A binder for this site on ribonuclease VapC, from Bacteroidota, has to cover exposed hydrocarbon without stranding the polar groups around it. Aliphatic and aromatic side chains lie beside glutamate, glutamine and lysine, and any polar group that is buried needs a partner to replace the water it loses. All structures and binding outcomes here are computer predictions, not measurements.

The target sequence is: MDKKALILCDTNIIVDYFREDPTIRKELDHIGFDRLSISAVTEAELYQGMYKKETRATKELINKFSIIHIDKYISQRFTQLLFEYYGGRLLIGDAAIAATALDMDLQLYTRNTKDFKFIKGIRLYKPKTNKIPTGH

The starting design, a 67-residue minibinder, is: MKSRTSKEEKEELKYFLETALFFLTFLTIELLEALAENDGKNSSAILALLSFIAEIQEKIQKILDEL

The two are predicted to dock like this:
Amino acid sequence: MDKKALILCDTNIIVDYFREDPTIRKELDHIGFDRLSISAVTEAELYQGMYKKETRATKELINKFSIIHIDKYISQRFTQLLFEYYGGRLLIGDAAIAATALDMDLQLYTRNTKDFKFIKGIRLYKPKTNKIPTGH
Amino acid sequence: MKSRTSKEEKEELKYFLETALFFLTFLTIELLEALAENDGKNSSAILALLSFIAEIQEKIQKILDEL
């Protein structure tokens, strides 16, 4: 799989996109789905958290993203994060996403930057379409 | 065993929930080792378990935050 130039989205970004949040839709359309990815854990969380009647629509949305599976290197990084931040703020779902971003050197797109910014080495994607036009 | 005060019941619940969080972390690590053995192809069953564990952890943490 070609891992270059991918941006990793957290689960809430996908939920917000599915719920037609105009800010998130504009931003993901700007990036282009050929550059967007999610963790396999995020895929599982989406199926688990969405209403059953939404399963087809959820699958169609997920299929637009590159799915990054947890290999042994991501697994080792995931384990390191769980030990390093044990007892703190890092939830297991966030650790899976952070481990993927760190191991593959991806920018992470999240609206909850406070949940990730304390993780050493993490790179957070900064939205481009939310800026106030400065060209007058 | 005699009935306990509301404060003692709350502290025992807190201890139980914190203990559950510890075991959820341990279980996650065991599942990650199993995922790594699948040569980069993830078992859908193990992924579903991780997703469920993550949800349980989040809910336990919300309860603990209110205790």

The binder's first helix lies along the target's Ser75, Phe78, Thr79 and Phe83, and its second crosses Val41, Ala44, Glu45 and Ile92. The loop between them meets the target's His69 and Ile70.

The first round introduces L32F and E58R, and relative to the starting design the variant is predicted to bind better. In the first helix, Leu32 meets the target's Ser75 and Phe78, whereas the larger phenylalanine also reaches Val41, Ile70 and Ala96. In the second, position 58 trades contact with the target's Leu91 for a salt bridge to Glu45. Either change could explain the gain, and both are kept.

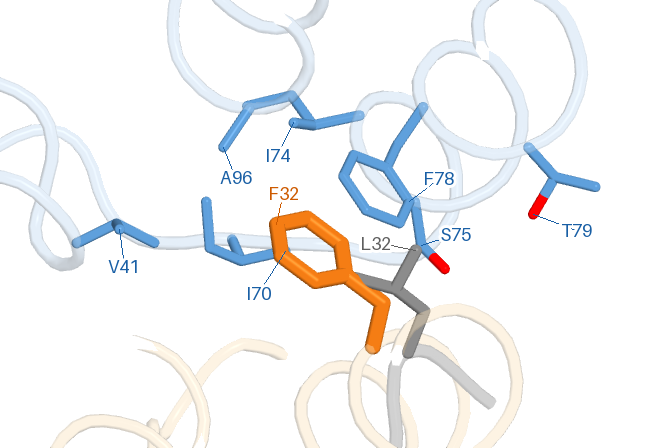
L32F among the target's Val41, Ile70, Ser75, Phe78 and Ala96, with the old side chain gray, the new one orange and target residues blue. Each close-up shows one of several predicted models, with close polar atoms joined by dashes; some don't hold up in repeat predictions, and the text doesn't count them.

In round two, K2Y with F16V gives roughly unchanged predicted affinity. Neither position, one near the amino terminus and one in the first helix, has a lasting contact with the target before or after. Neither mutation is adopted.

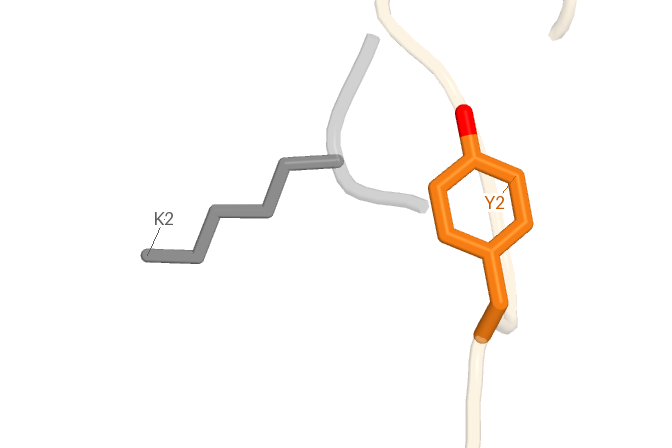
K2Y, with the old binder laid onto the new pose and no target residue near enough to draw.

Round three combines E33Y and I53W, which the model suggests leave affinity lower than before. The binder's Glu33 only grazes the target's Ser75, and Ile53 its Ile92. The aromatic replacements remain peripheral, tyrosine adding just a brush with Thr79. These contacts do not explain the loss, and the pair is dropped.

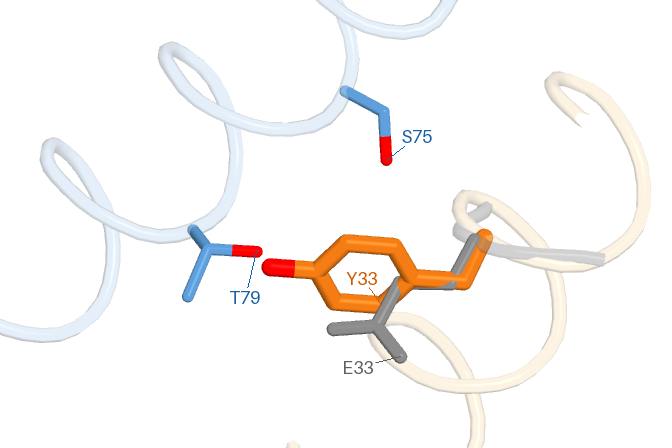
E33Y beside the target's Ser75 and Thr79.

With F32Y and E33N, round four is predicted to bind far worse than the best design so far. The model cannot place this variant reliably, so only the old contacts are informative. The binder's Phe32 occupies a mostly nonpolar pocket, where an added hydroxyl may find neither room nor a partner, although the change at marginal Glu33 could contribute.

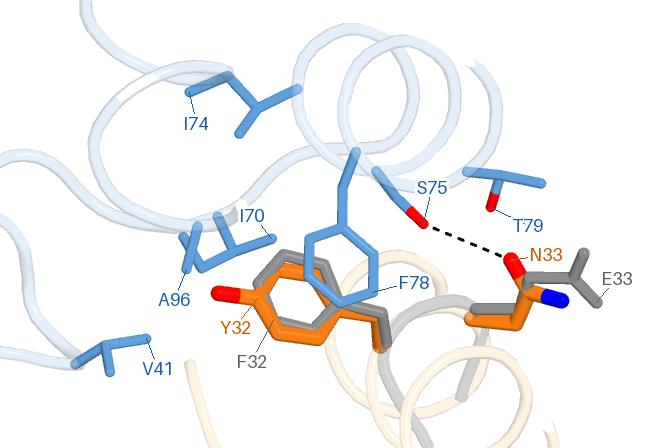
F32Y and E33N, with the target's Val41, Ile70, Ser75, Phe78 and Ala96.

Round five pairs F32Y with S51Q, for a large loss of predicted affinity and again no dependable binding mode. Ser51, in the binder's second helix, fits against the target's Ala44 and Glu45 and hydrogen-bonds to Gln48. Glutamine may be too long there, but the tyrosine is equally suspect.

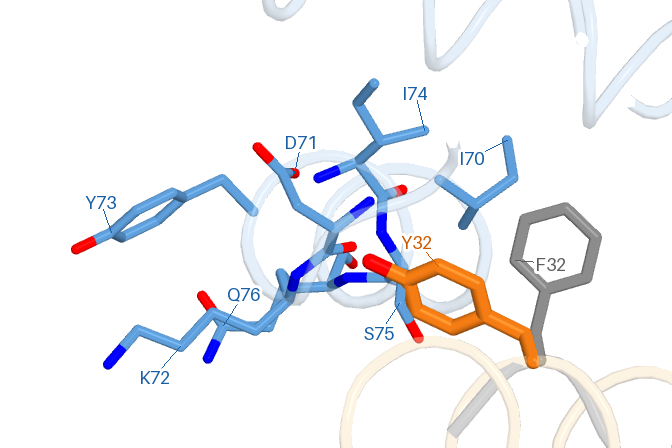
F32Y laid onto the earlier design's pose, near the target's Ile70, Lys72 and Ser75.

The model suggests that A48R and Q57K, in round six, leave affinity much lower, and the complex is uncertain. Both lie in the second helix. Ala48 only skims the target's Ala44 and Gln48, whereas Gln57 rests on its Leu91 and Ile92 and hydrogen-bonds to the Ile92 backbone. Lysine may be a poor substitute for that neutral amide, and arginine may crowd the interface.

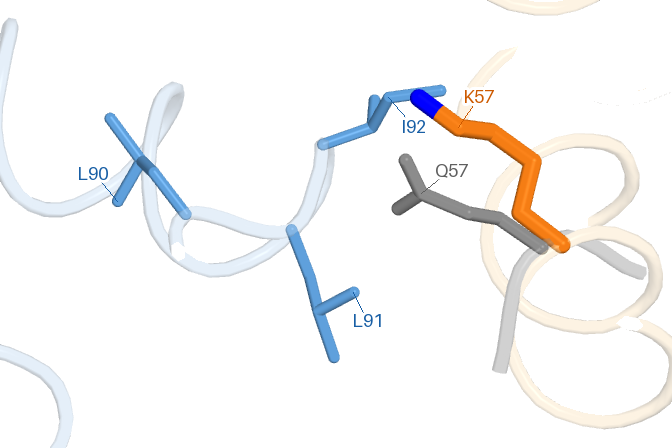
Q57K laid onto the earlier design's pose, beside the target's Leu90, Leu91 and Ile92.

Round seven makes A36L and S51L, and binding is expected to be far worse, with no credible arrangement of the two chains. Ala36, in the first helix, sits against the target's Asp71, and Ser51 against its Ala44 and Glu45. Leucine adds bulk at both places and cannot supply the serine's hydrogen bond, so overpacking is a plausible cause.

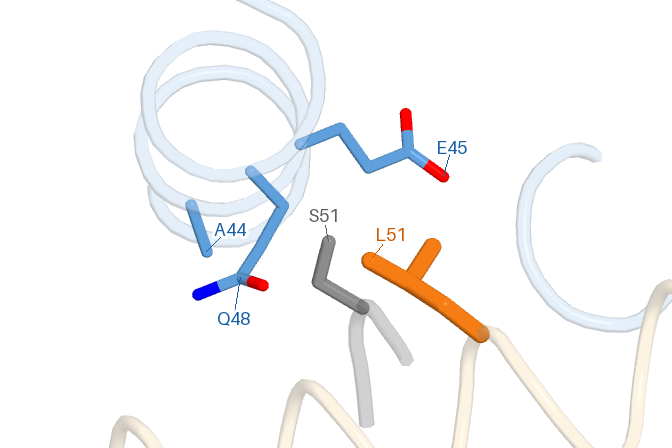
S51L beside the target's Ala44, Glu45 and Gln48.

In round eight, L49Q with S51V brings a gain in predicted affinity. Position 49 makes no persistent contact as either residue. Val51 gives up the hydrogen bond to the target's Gln48 but packs against it, as well as Ala44 and Glu45, while the binder's Phe52 loses its backbone bond to Gln48. Those bonds thus seem dispensable, and compact valine may fit where longer side chains do not. Both mutations are carried forward.

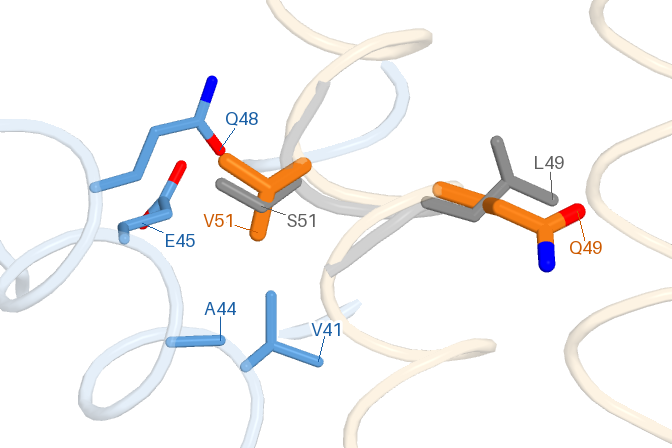
S51V and L49Q, with the target's Val41, Ala44, Glu45 and Gln48.

The model suggests that round nine's T28D and L35R leave affinity far lower than before, and it finds no convincing pose. In the first helix, Thr28 covers the target's Phe78 and Ile92, and Leu35 its Ile70. Both mutations put charge against hydrocarbon, probably at a heavy cost in desolvation.

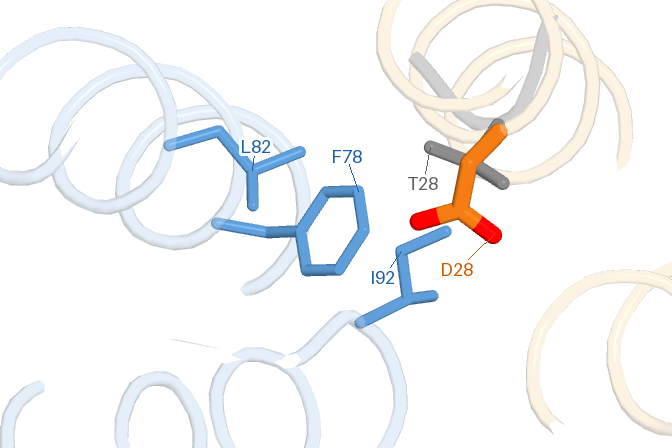
T28D laid onto the earlier design's pose, with the target's Phe78, Leu82 and Ile92.

Round ten introduces F26M and A54I, predicted to bind better than the best design so far. The binder's Phe26 has no stable contact by this stage, whereas flexible methionine settles on the target's Phe83. In the second helix, isoleucine extends alanine's contact with the target's Ile92 to Gly93, whose lack of a side chain leaves room for a neighbour. Better nonpolar coverage is the likely benefit, and both are retained.

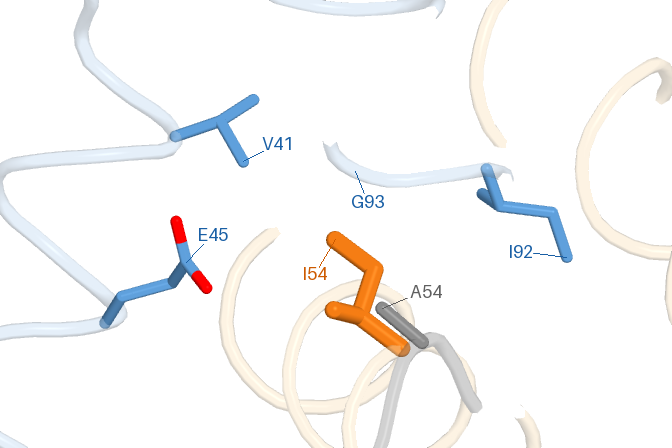
A54I among the target's Val41, Glu45, Ile92 and Gly93.

F32Y with V51E, in round eleven, produces a steep loss of predicted affinity and no trustworthy complex. Replacing the binder's Val51 with glutamate would bring like charges together at the target's Glu45. Tyr32 has now accompanied the same outcome with different partners, which implicates its hydroxyl without isolating it.

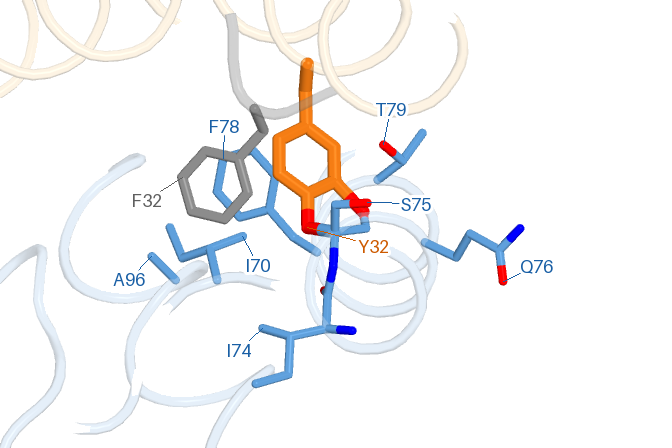
F32Y near the target's Ile70, Ser75, Phe78 and Ala96.

For round twelve, the model suggests that N42D and F52A leave affinity about where it was. Asn42, in the binder's loop, lies against the target's His69 and Ile70 and hydrogen-bonds to the Ile70 backbone, contacts that aspartate loses. Position 52 only brushes the target's Gln48 either way. The loop contacts apparently add little, and the best design so far stands.

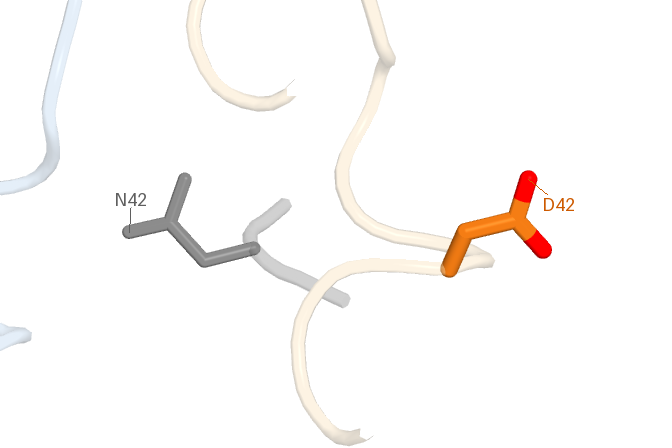
N42D, with the old binder laid onto the new pose and no target residue within drawing range.

Round thirteen makes I29V and I54V, and the variant is predicted to bind worse. Each mutation removes one carbon. Position 29, in the first helix, keeps the target's Thr79 but loses Leu82 and Phe83, while position 54 keeps Gly93 but loses Ile92. Isoleucine's reach seems to matter at one or both, so the isoleucines stay.

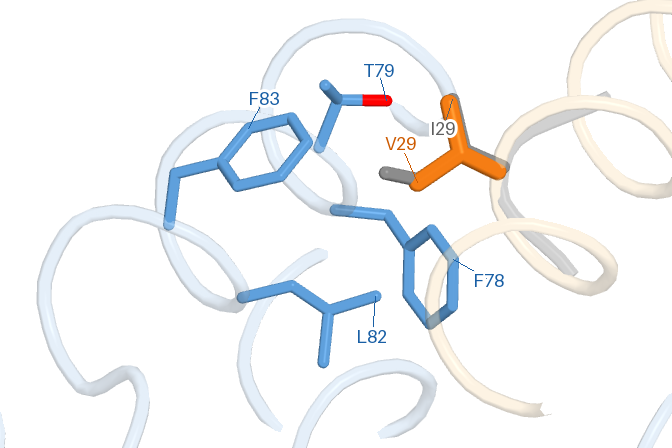
I29V beside the target's Phe78, Thr79, Leu82 and Phe83.

In round fourteen, L24E with Q57R causes a large drop in predicted affinity, leaving the binder's placement unresolved. Leu24, in the first helix, lightly touches the target's Ile92, which Gln57 both packs against and hydrogen-bonds. Charged replacements on either side of this nonpolar residue are probably unfavourable.

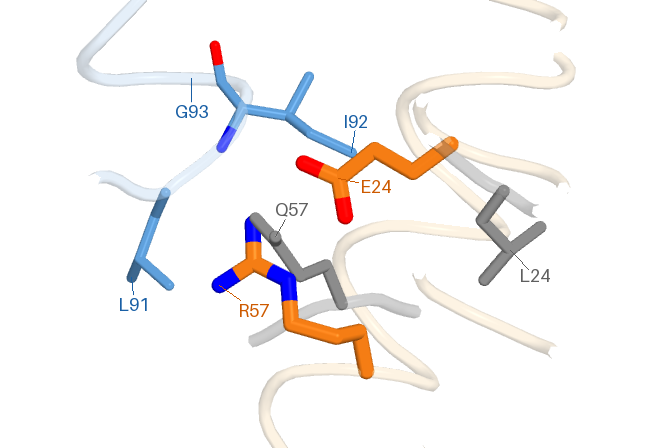
Q57R and L24E laid onto the earlier design's pose, with the target's Leu91, Ile92 and Gly93.

The model suggests that F32L and A36H, in round fifteen, leave affinity higher than before. The restored Leu32 keeps only the target's Ser75 and Phe78, while His36 extends alanine's contact with Asp71 to Lys72. The binder's Lys41 and Asn42 also gain contacts with the target's His69. Histidine may suit this charged rim, and filling the pocket at position 32 appears optional. Both mutations are kept.

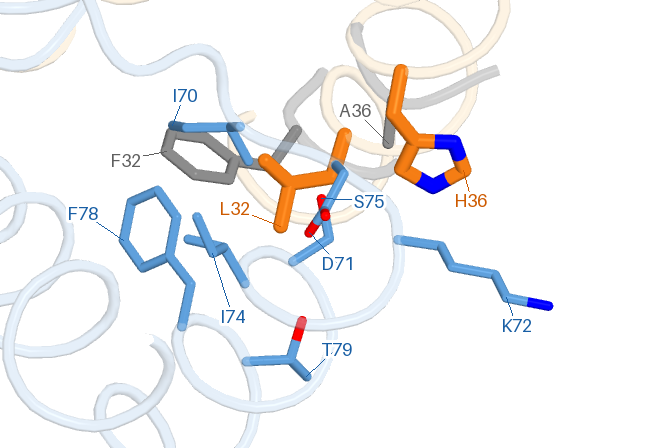
F32L and A36H, with the target's Ile70, Asp71, Lys72, Ser75 and Phe78.

Round sixteen combines L32F with S43Y and is predicted to bind far worse than the best design so far. Phenylalanine regains its pocket, and loop position 43, previously out of contact, hydrogen-bonds to the target's His69 and the Ile70 backbone. However, the binder's Thr25, Thr28 and Lys41 lose the target's Tyr86, Leu82 and His69, respectively. A shift in seating might be responsible, but the contacts hardly explain so large a decline.

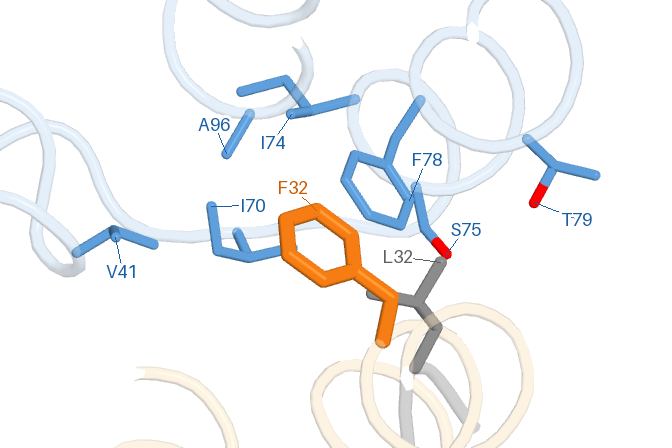
L32F among the target's Val41, Ile70, Ser75, Phe78 and Ala96.

L50F with Q57L, in round seventeen, gives a large loss of predicted affinity. In the second helix, Phe50 presses on the target's Val41, Phe78 and Ala96, where leucine makes only glancing contacts. Leu57 still touches the target's Ile92 but loses Leu91 and the backbone hydrogen bond. Every variant lacking Gln57 has fared poorly, suggesting that its amide matters, although it is never changed alone.

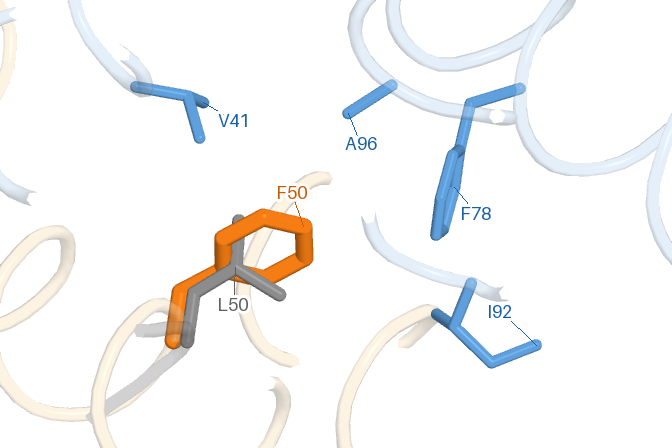
L50F beside the target's Val41, Phe78, Ile92 and Ala96.

In round eighteen, the model suggests that L47F and F52L leave affinity much lower. Position 47, in the second helix, adds the target's Ala44 to its contacts with Ala40 and Val41, while position 52 loses its faint touch on Gln48. The binder's Lys41 and Asn42 also release the target's His69. The ring may be too bulky for this surface, though the contacts leave the cause uncertain.

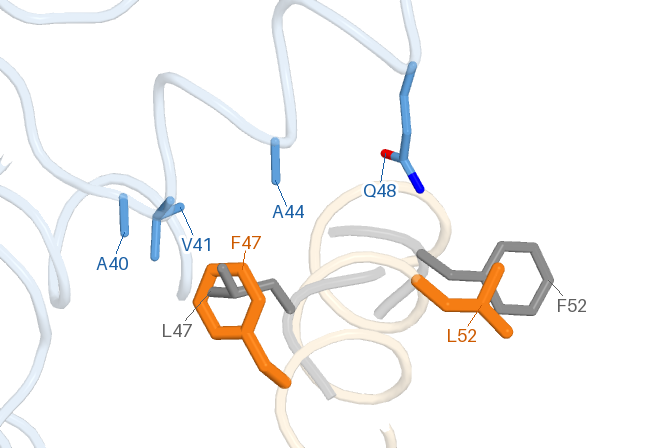
L47F and F52L, with the target's Ala40, Val41, Ala44 and Gln48.

The best design overall comes from round fifteen and carries F26M, A36H, L49Q, S51V, A54I and E58R. It has a confidently modelled interface and is predicted to bind far better than the start.

Its sequence is: MKSRTSKEEKEELKYFLETALFFLTMLTIELLEALHENDGKNSSAILAQLVFIIEIQRKIQKILDEL

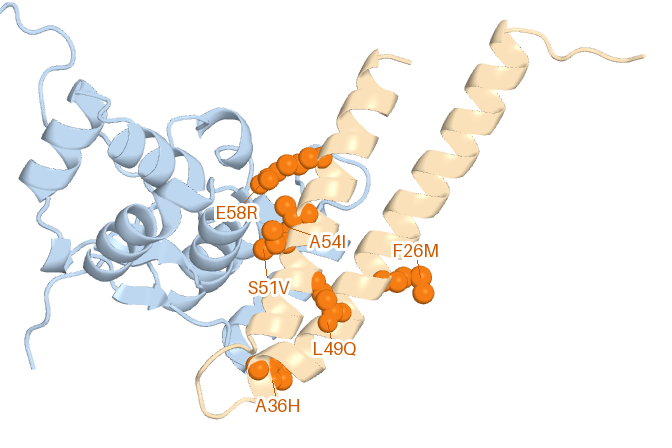
The whole final complex, with the target pale blue, the binder pale orange and side chains that differ from the start as orange spheres.

For this target, the predictions favour close, moderately sized nonpolar contacts, though paired mutations make individual assignments provisional. On the binder's first helix, Thr28, Ile29, Leu32 and Leu35 cover the target's surface from Ile70 to Phe83, with Phe22 and Thr25 on its Tyr86 and His36 at its charged rim. The second helix is best served by Leu47 on the target's Ala40 and Val41, compact Val51 on Ala44, and Ile54 on Ile92 and Gly93. Polar groups are favoured where they have partners, notably the binder's Gln57 at the target's Ile92 backbone and Arg58 at Glu45. The predictions argue against charge at binder positions 24, 28, 35 and 57, tyrosine at 32, long side chains at 51 and shortening both isoleucines, and they give no support to added aromatic bulk at 43, 47 or 50.